# Mutations of an antibody Fv against a Synechococcus DUF1651 protein

Target, a DUF1651 domain-containing protein from an unclassified Synechococcus (possibly a single domain of it): MPNWDHTTQEQPLQAGRDGWLVNGDEQLLVRFSNGQSTAHGRWVVLSTYRWVRPHPPEPQSQRRMLEHNAIEAWQNMQKVGWRRCRPPVR

Starting Fv: VH: QVQLQQSGPRLVRPSQTLSLTCAISGDSITAVQNRWSWIRQSPSRGLEWLGRTFPMFLNMNYYAVSVKSRITVNPDTSRNQFTLQLNSVTPEDTALYYCARVLVTPGGTYYIDYWGQGTLVTVSS VL: QSALTQPASVSGSPGQSITISCTGTSSVNLSNKPVSWYQQHPDKAPKVLLYDVSKRPSGVSSRFSGSKSGNTASLTISGLQAEDQADYHCSSFARGGKWVFGGGTKLTVL

Folding the sequences together gives this model.
Amino acid sequence: MPNWDHTTQEQPLQAGRDGWLVNGDEQLLVRFSNGQSTAHGRWVVLSTYRWVRPHPPEPQSQRRMLEHNAIEAWQNMQKVGWRRCRPPVR
Amino acid sequence: QVQLQQSGPRLVRPSQTLSLTCAISGDSITAVQNRWSWIRQSPSRGLEWLGRTFPMFLNMNYYAVSVKSRITVNPDTSRNQFTLQLNSVTPEDTALYYCARVLVTPGGTYYIDYWGQGTLVTVSS
Amino acid sequence: QSALTQPASVSGSPGQSITISCTGTSSVNLSNKPVSWYQQHPDKAPKVLLYDVSKRPSGVSSRFSGSKSGNTASLTISGLQAEDQADYHCSSFARGGKWVFGGGTKLTVL
């Protein structure tokens, strides 16, 4: 079982590229991680989990977006109730 | 100005699939602050939330327990619209159907700020 | 059955204040939940009056106010007018992004 810590941990160089956001009202957890680079640029993978405490996060979906779009999404999500959290690890 | 324009058939036979479309103008279906819902209204049950889509993240649809075995709400981001499909309908699915935008405020609260015009769907032979 | 309980009807005379209640059930406890209120005239779509218990969107008259005490939210309409005759629905947001509505209250202006 992963050891959950959803307290925000500051990582400015990783914002929108590598990190975790949680929204308790949506019961969702999203990981931003590096994807493949292509001719169009660097991609970021958004991995979405359903997270109903005290259960571990359950994988739901993945999508990818170009890095500049991921950075913008990360910033905008925090404006509407998403918070940074530490990786859910064991 | 944000507008939600509904379309779809008004008469559906029992056991068939009810299909409605909600076209959005004046906003993007993928905005992170928006959720897109279907709500129906009947004299016996009042307003009943059916389900929603959150197109920013794939497979993040939620459905009311009463219909979740029969319902699908699908976004179509290329056409800036979303659809309701309700399978295996019966006369009890006769209702006035609304699509709606659920806005998430900067304070993290939710309310419905725009409704479609409504579509009265009758399920009858 | 409705997740939120409202009286089926209320009535008042022009100029009076009236209050419509919305109480959580065993399935939805309103104590720490947002509440919104919608007005619906006949043959029209609902229109939001209040969100987050007491906040008014732009364009909504200050005659509409809201409060919550424990598991019960209240919509108050002051200075009752003929056009206030409508159905009123309370609503809340359940965890997981799900919405619930009250059964609705028909307001008659005498």

Antibody residues carry the prefix H: (heavy chain) or L: (light chain), and target residues have none. Numbering is sequential along each chain and follows no antibody scheme. All structures are computed, and every statement about binding is a prediction drawn from a modeled interface, not a measurement.

## The site

In the starting model, the Fv covers a surface of helices and strands. The acidic E26 forms salt bridges with H:R35 and H:R52 and a hydrogen bond with H:Y110, while the framework residue H:Y62 bonds to its backbone. The neighboring D25 meets CDR-L3. On the nonpolar side, H:F57 rests against V30, M77 and W82, H:V32 against N76 and M77, and H:V104 against V80. CDR-H2 also reaches the strand residues L28, T48, Q60, S61 and R63.

Each mutant is built on, and compared with, the template, meaning the best design so far.

## CDR-H3, CDR-L3 and their surroundings

H:V104->I underperforms the starting template in silico. The CDR-H3 valine lies against V80, whereas the isoleucine mutant cannot be placed on the target with confidence. Isoleucine is only one carbon larger, so space here may be limited.

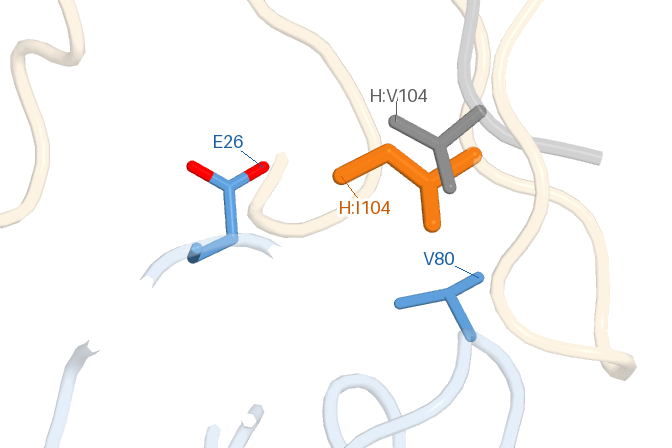
H:V104->I beside E26 and V80, with the old side chain in gray, the new one in orange and target residues in blue. In every panel, a dashed line is a polar contact in that particular model; some don't hold up in repeat predictions, and the text doesn't count them.

The double mutant H:N59->P and H:Y110->L is a poorer predicted binder. In the template, H:N59 only grazes Q60 and S61, while H:Y110 lies against E26 and hydrogen bonds to it. The mutant has no reliable bound model. Leucine cannot supply that bond, and proline may constrain CDR-H2, but their effects cannot be separated.

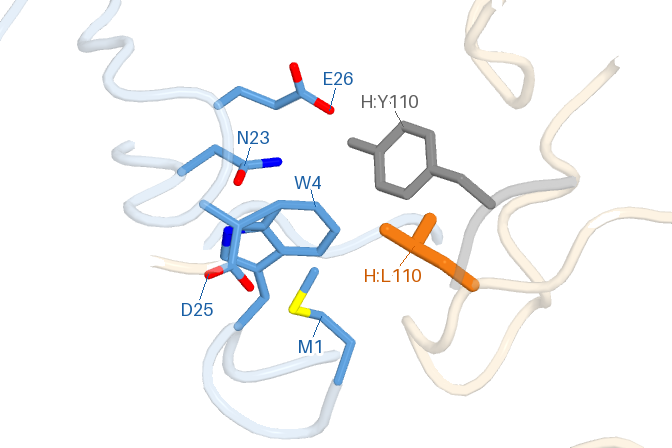
H:Y110->L, with target residues including N23, D25 and E26.

L:A94->L gives a predicted gain and enters the template. Neither alanine nor leucine keeps a steady contact with the target, so the contacts do not explain the result. An indirect effect on the shape of CDR-L3 is possible.

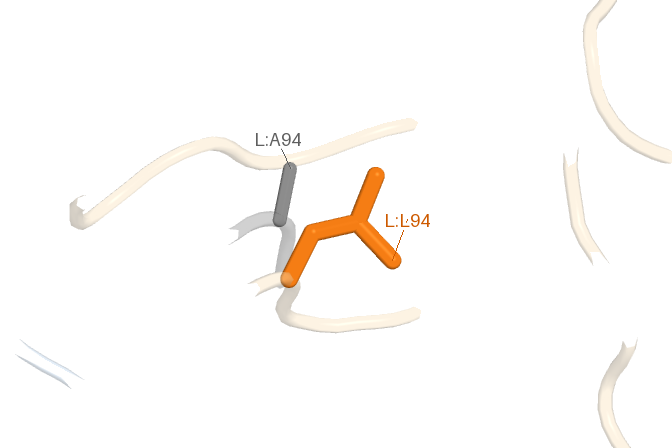
L:A94->L, with no target residue near enough to be drawn.

L:G96->T is strongly disfavored by the calculation. The glycine shares a main-chain hydrogen bond with the backbone of D25, and with threonine the binding geometry becomes uncertain. A branched side chain may obstruct this close approach or resist a backbone conformation that glycine adopts easily.

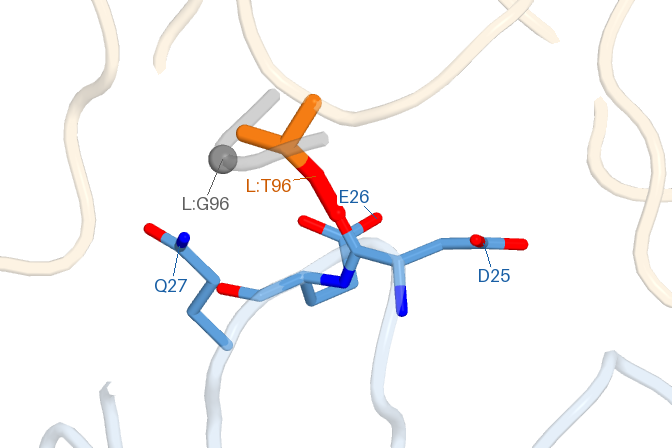
L:G96->T next to D25, E26 and Q27.

H:V104->Y produces a large predicted loss. The valine that meets V80 is replaced by a bulky aromatic residue, and no dependable complex emerges. Together with the smaller loss for isoleucine, this suggests that the position suits a compact side chain.

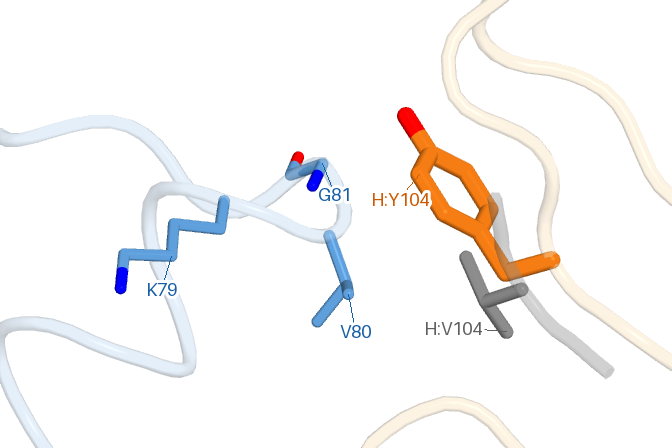
H:V104->Y near K79, V80 and G81.

Combining H:Y110->H with L:R95->K leaves the prediction about level, and the template is kept. Histidine preserves the hydrogen bond to E26, plausibly because it too offers a donor on a ring. The lysine settles against Q27, where the template's arginine only brushes G24, D25 and Q27, but the pair brings no net advantage.

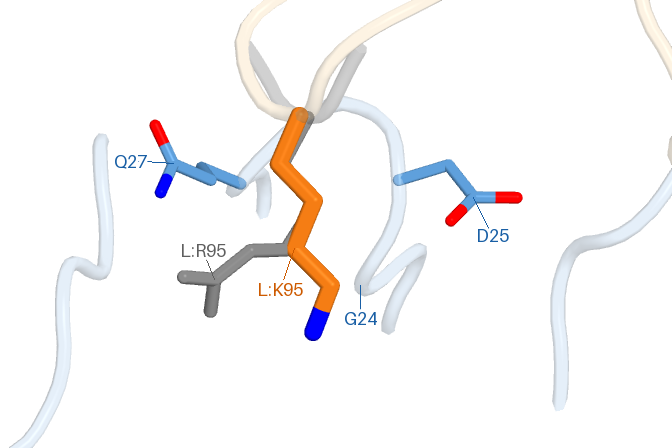
L:R95->K alongside G24, D25 and Q27.

The mutant carrying H:P55->V and H:Y110->R underperforms by a wide margin in silico. H:P55 has only marginal contact with R63, and H:Y110 bonds to E26; the contacts of their replacements cannot be assigned reliably. Arginine might seem a natural partner for glutamate, but E26 already has two, and a third may crowd them. Removing the proline could equally unsettle CDR-H2.

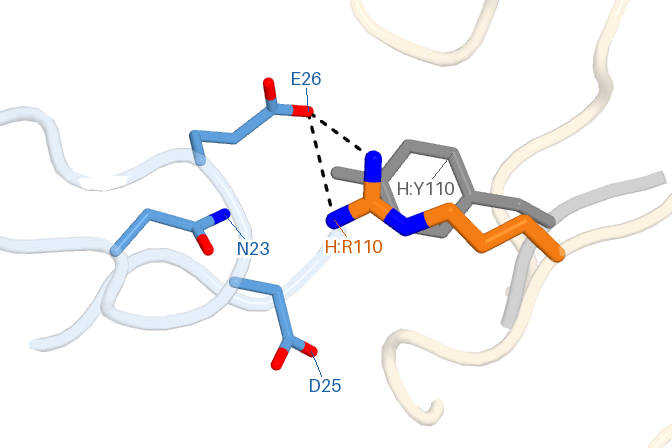
H:Y110->R with N23, D25 and E26.

H:G108->H together with L:G96->K is disfavored by the calculation. Where H:G108 hardly reaches the target, histidine lies against V80 and G81 and bonds to the G81 backbone. The lysine, however, gives up the backbone bond with D25. Also lost are the hydrogen bonds from H:Y110 to E26 and H:L58 to S61, and the contact of H:M60 with T48. These losses appear to outweigh the additions, which include H:F54 against E26 and a bond from H:Y62 to R50.

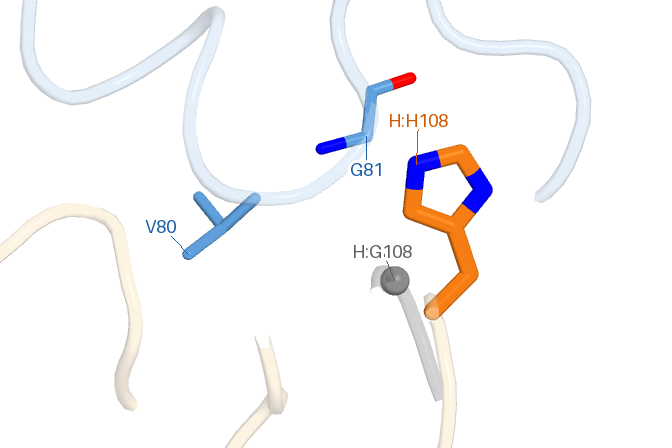
H:G108->H beside V80 and G81.

H:T105->I yields a poorer predicted binder. The threonine only skims K79 and V80, and the mutant's placement is uncertain, so the contacts offer no clear cause.

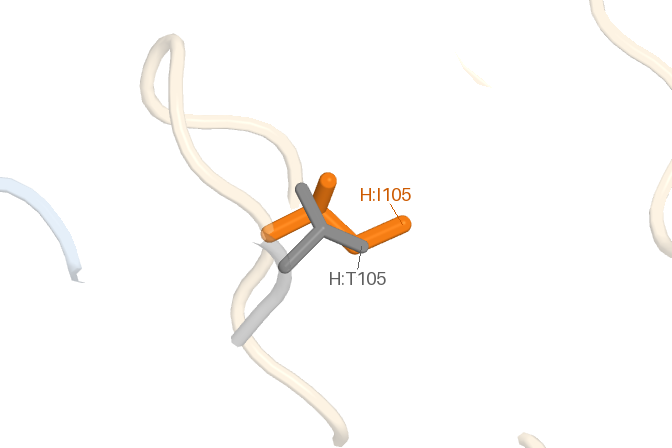
H:T105->I, with no target residue within drawing range.

With H:Y110->F, the predicted loss is large. Phenylalanine keeps the ring but lacks the hydroxyl that bonds to E26, and the model no longer settles on a trustworthy complex. This single mutation points to the hydrogen bond as important, in agreement with the tolerated histidine mutant.

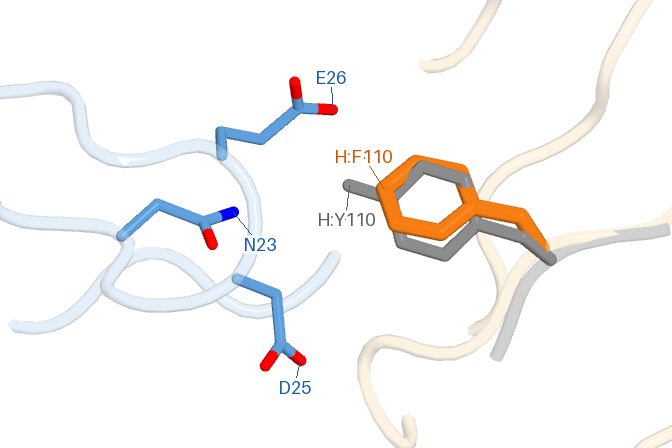
H:Y110->F near N23, D25 and E26.

## The heavy-chain loops along the strands and the M77 helix

H:N59->L makes little difference in silico and is not retained. Asparagine barely reaches S61, and leucine remains at the fringe of Q60 and S61. A backbone hydrogen bond appears from H:F57 to S61 without improving the overall prediction.

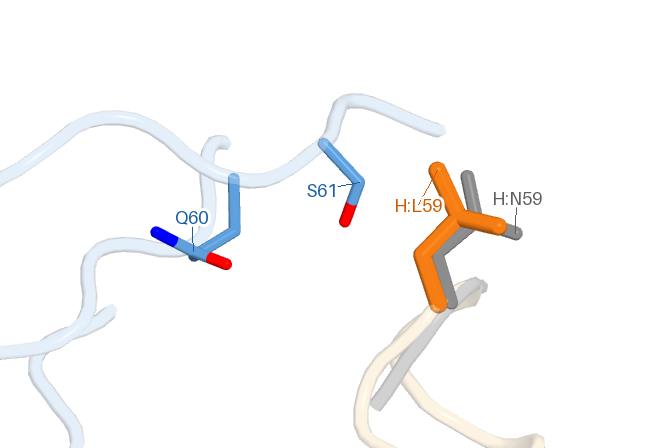
H:N59->L next to Q60 and S61.

H:M60->N outperforms the template in silico and is carried forward with L:A94->L. Methionine lies across L28, T48 and Q60, whereas the shorter asparagine hydrogen bonds to Q60. H:Y110 also gains contact with D25. A small amide may suit this partly polar strand surface better than a long, flexible, nonpolar side chain.

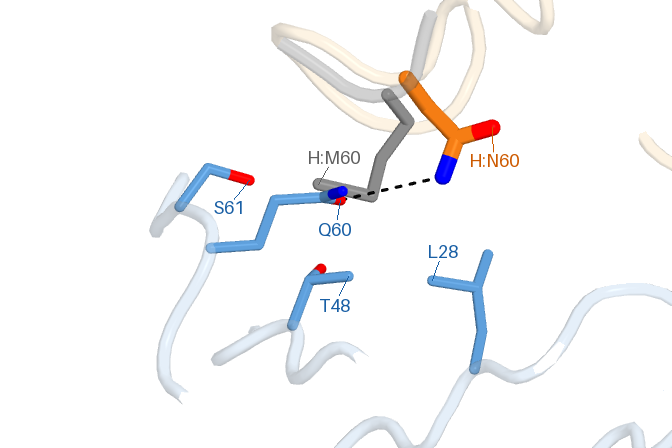
H:M60->N among L28, T48, Q60 and S61.

The pair H:V32->I and H:T105->I is predicted to bind about as well as the template, and neither mutation is kept. H:I32 retains the valine's contact with M77 but not with N76, and H:I105 stays as peripheral to K79 and V80 as threonine. Elsewhere, H:G107 gains a backbone bond with K79 and H:N60 meets L28, while H:Q33 leaves V80. The earlier penalty for H:T105->I is not apparent, which could reflect either its partner mutation or the changed template.

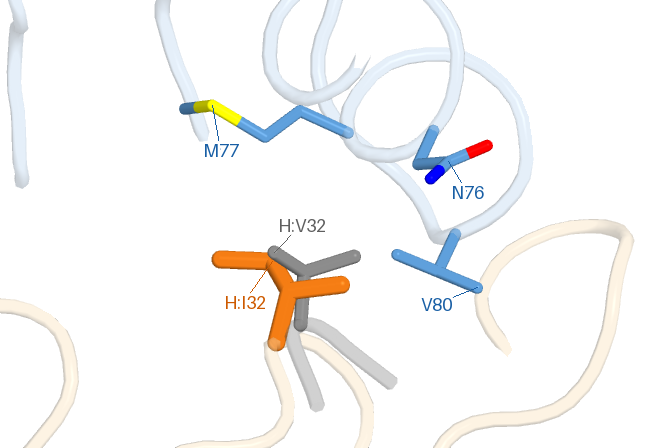
H:V32->I with N76, M77 and V80.

H:F54->H combined with H:M56->Y gives a far better predicted binder, which becomes the template. H:F54 only brushes E26 and W82, and histidine there has no lasting contact. H:M56 offers a backbone hydrogen bond to R63, whereas tyrosine packs against L46, R63 and M65 and makes a backbone bond to T48. Its broad ring plausibly covers the two nonpolar side chains and the aliphatic stem of the arginine.

Neighboring contacts shift too. H:F57 gains L28, and H:N59 gains L28 and R50, while the H:L58 bond to S61, the H:N60 side-chain bond to Q60 and the H:Y110 contact with D25 disappear. The contacts implicate the tyrosine, although this mutant alone cannot divide the credit.

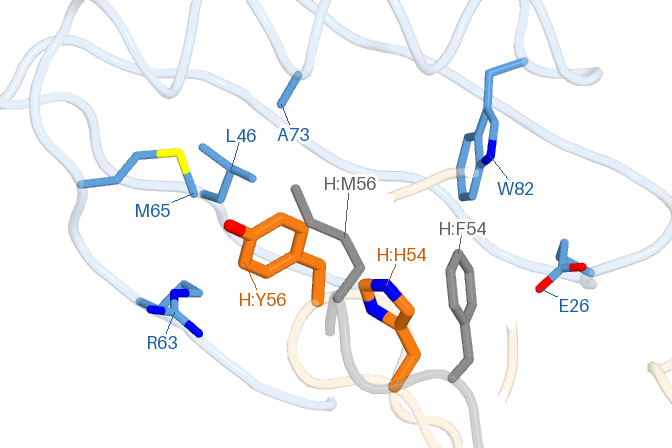
H:M56->Y and H:F54->H, with target residues including E26, L46, R63, M65 and W82.

H:F57->L is heavily disfavored by the calculation. Phenylalanine spans L28, V30, M77 and W82, but leucine reaches only V30 and W82. H:Y56 also trades its packing against R63 for M77, and its backbone bond moves from T48 to R63, while H:V32 shifts from N76 to V80. Leucine is probably too small to fill this hydrophobic patch and hold the nearby residues in place.

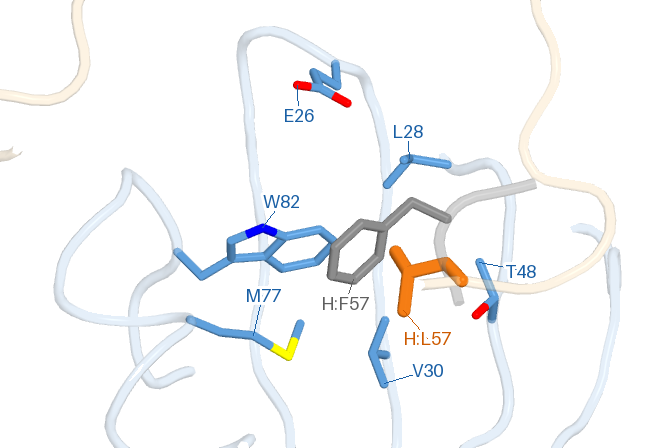
H:F57->L amid target residues including L28, V30, M77 and W82.

The reversion H:Y56->M brings a large predicted loss. Tyrosine covers L46, R63 and M65, whereas the methionine mutant has no well-defined bound arrangement. Because histidine remains at H:54, the comparison isolates the tyrosine and indicates that the double mutant's gain depends on it. Whether histidine adds anything alongside it is unresolved.

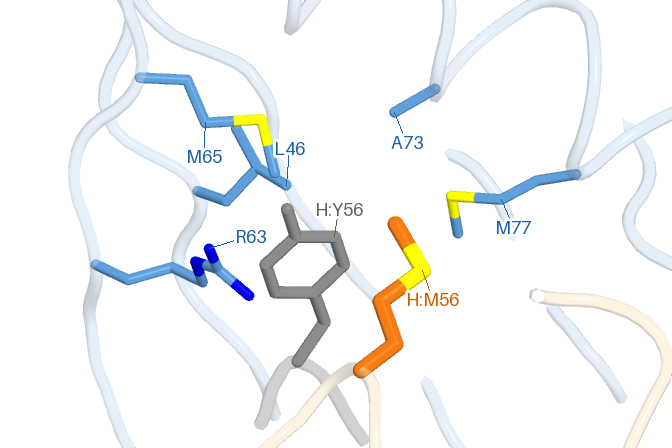
H:Y56->M near L46, R63, M65, A73 and M77.

## The whole interface

The best design carries L:A94->L, H:M60->N, H:F54->H and H:M56->Y. It far outperforms the starting Fv in silico, and its interface is modeled with confidence.

Final Fv: VH: QVQLQQSGPRLVRPSQTLSLTCAISGDSITAVQNRWSWIRQSPSRGLEWLGRTHPYFLNNNYYAVSVKSRITVNPDTSRNQFTLQLNSVTPEDTALYYCARVLVTPGGTYYIDYWGQGTLVTVSS VL: QSALTQPASVSGSPGQSITISCTGTSSVNLSNKPVSWYQQHPDKAPKVLLYDVSKRPSGVSSRFSGSKSGNTASLTISGLQAEDQADYHCSSFLRGGKWVFGGGTKLTVL

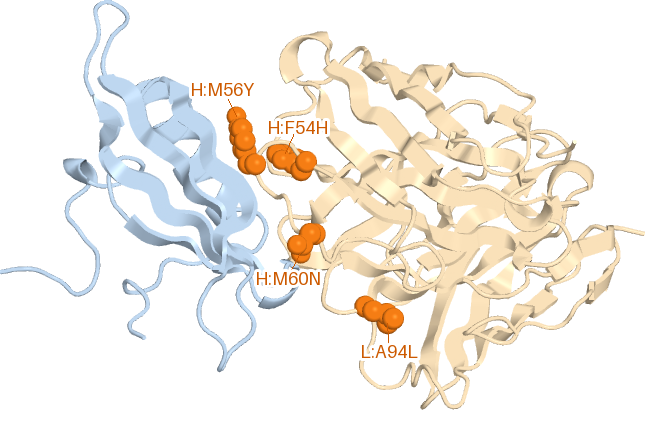
The final complex, with the target in pale blue, the Fv in pale orange and side chains that differ from the start as orange spheres.

The predictions favor two adjacent aromatic residues in CDR-H2: H:Y56 over L46, R63 and M65, and H:F57 against L28, V30, M77 and W82. Nearby, they prefer a small polar residue to methionine at H:60, where asparagine ends up bonding to R50 and, through its backbone, to Q60. Leucine is favored over alanine at L:94 for reasons the contacts do not reveal.

Around E26, the favored design keeps the salt bridges from H:R35 and H:R52 and the hydrogen bonds from H:Y62, none of which is varied here, together with a ring bearing a hydrogen-bond donor at H:110. It also keeps glycine at L:96 against the D25 backbone and a compact valine at H:104 against V80. The calculations argue against enlarging either of these small residues, removing the donor at H:110, or replacing the rings at H:56 and H:57 with smaller aliphatic side chains.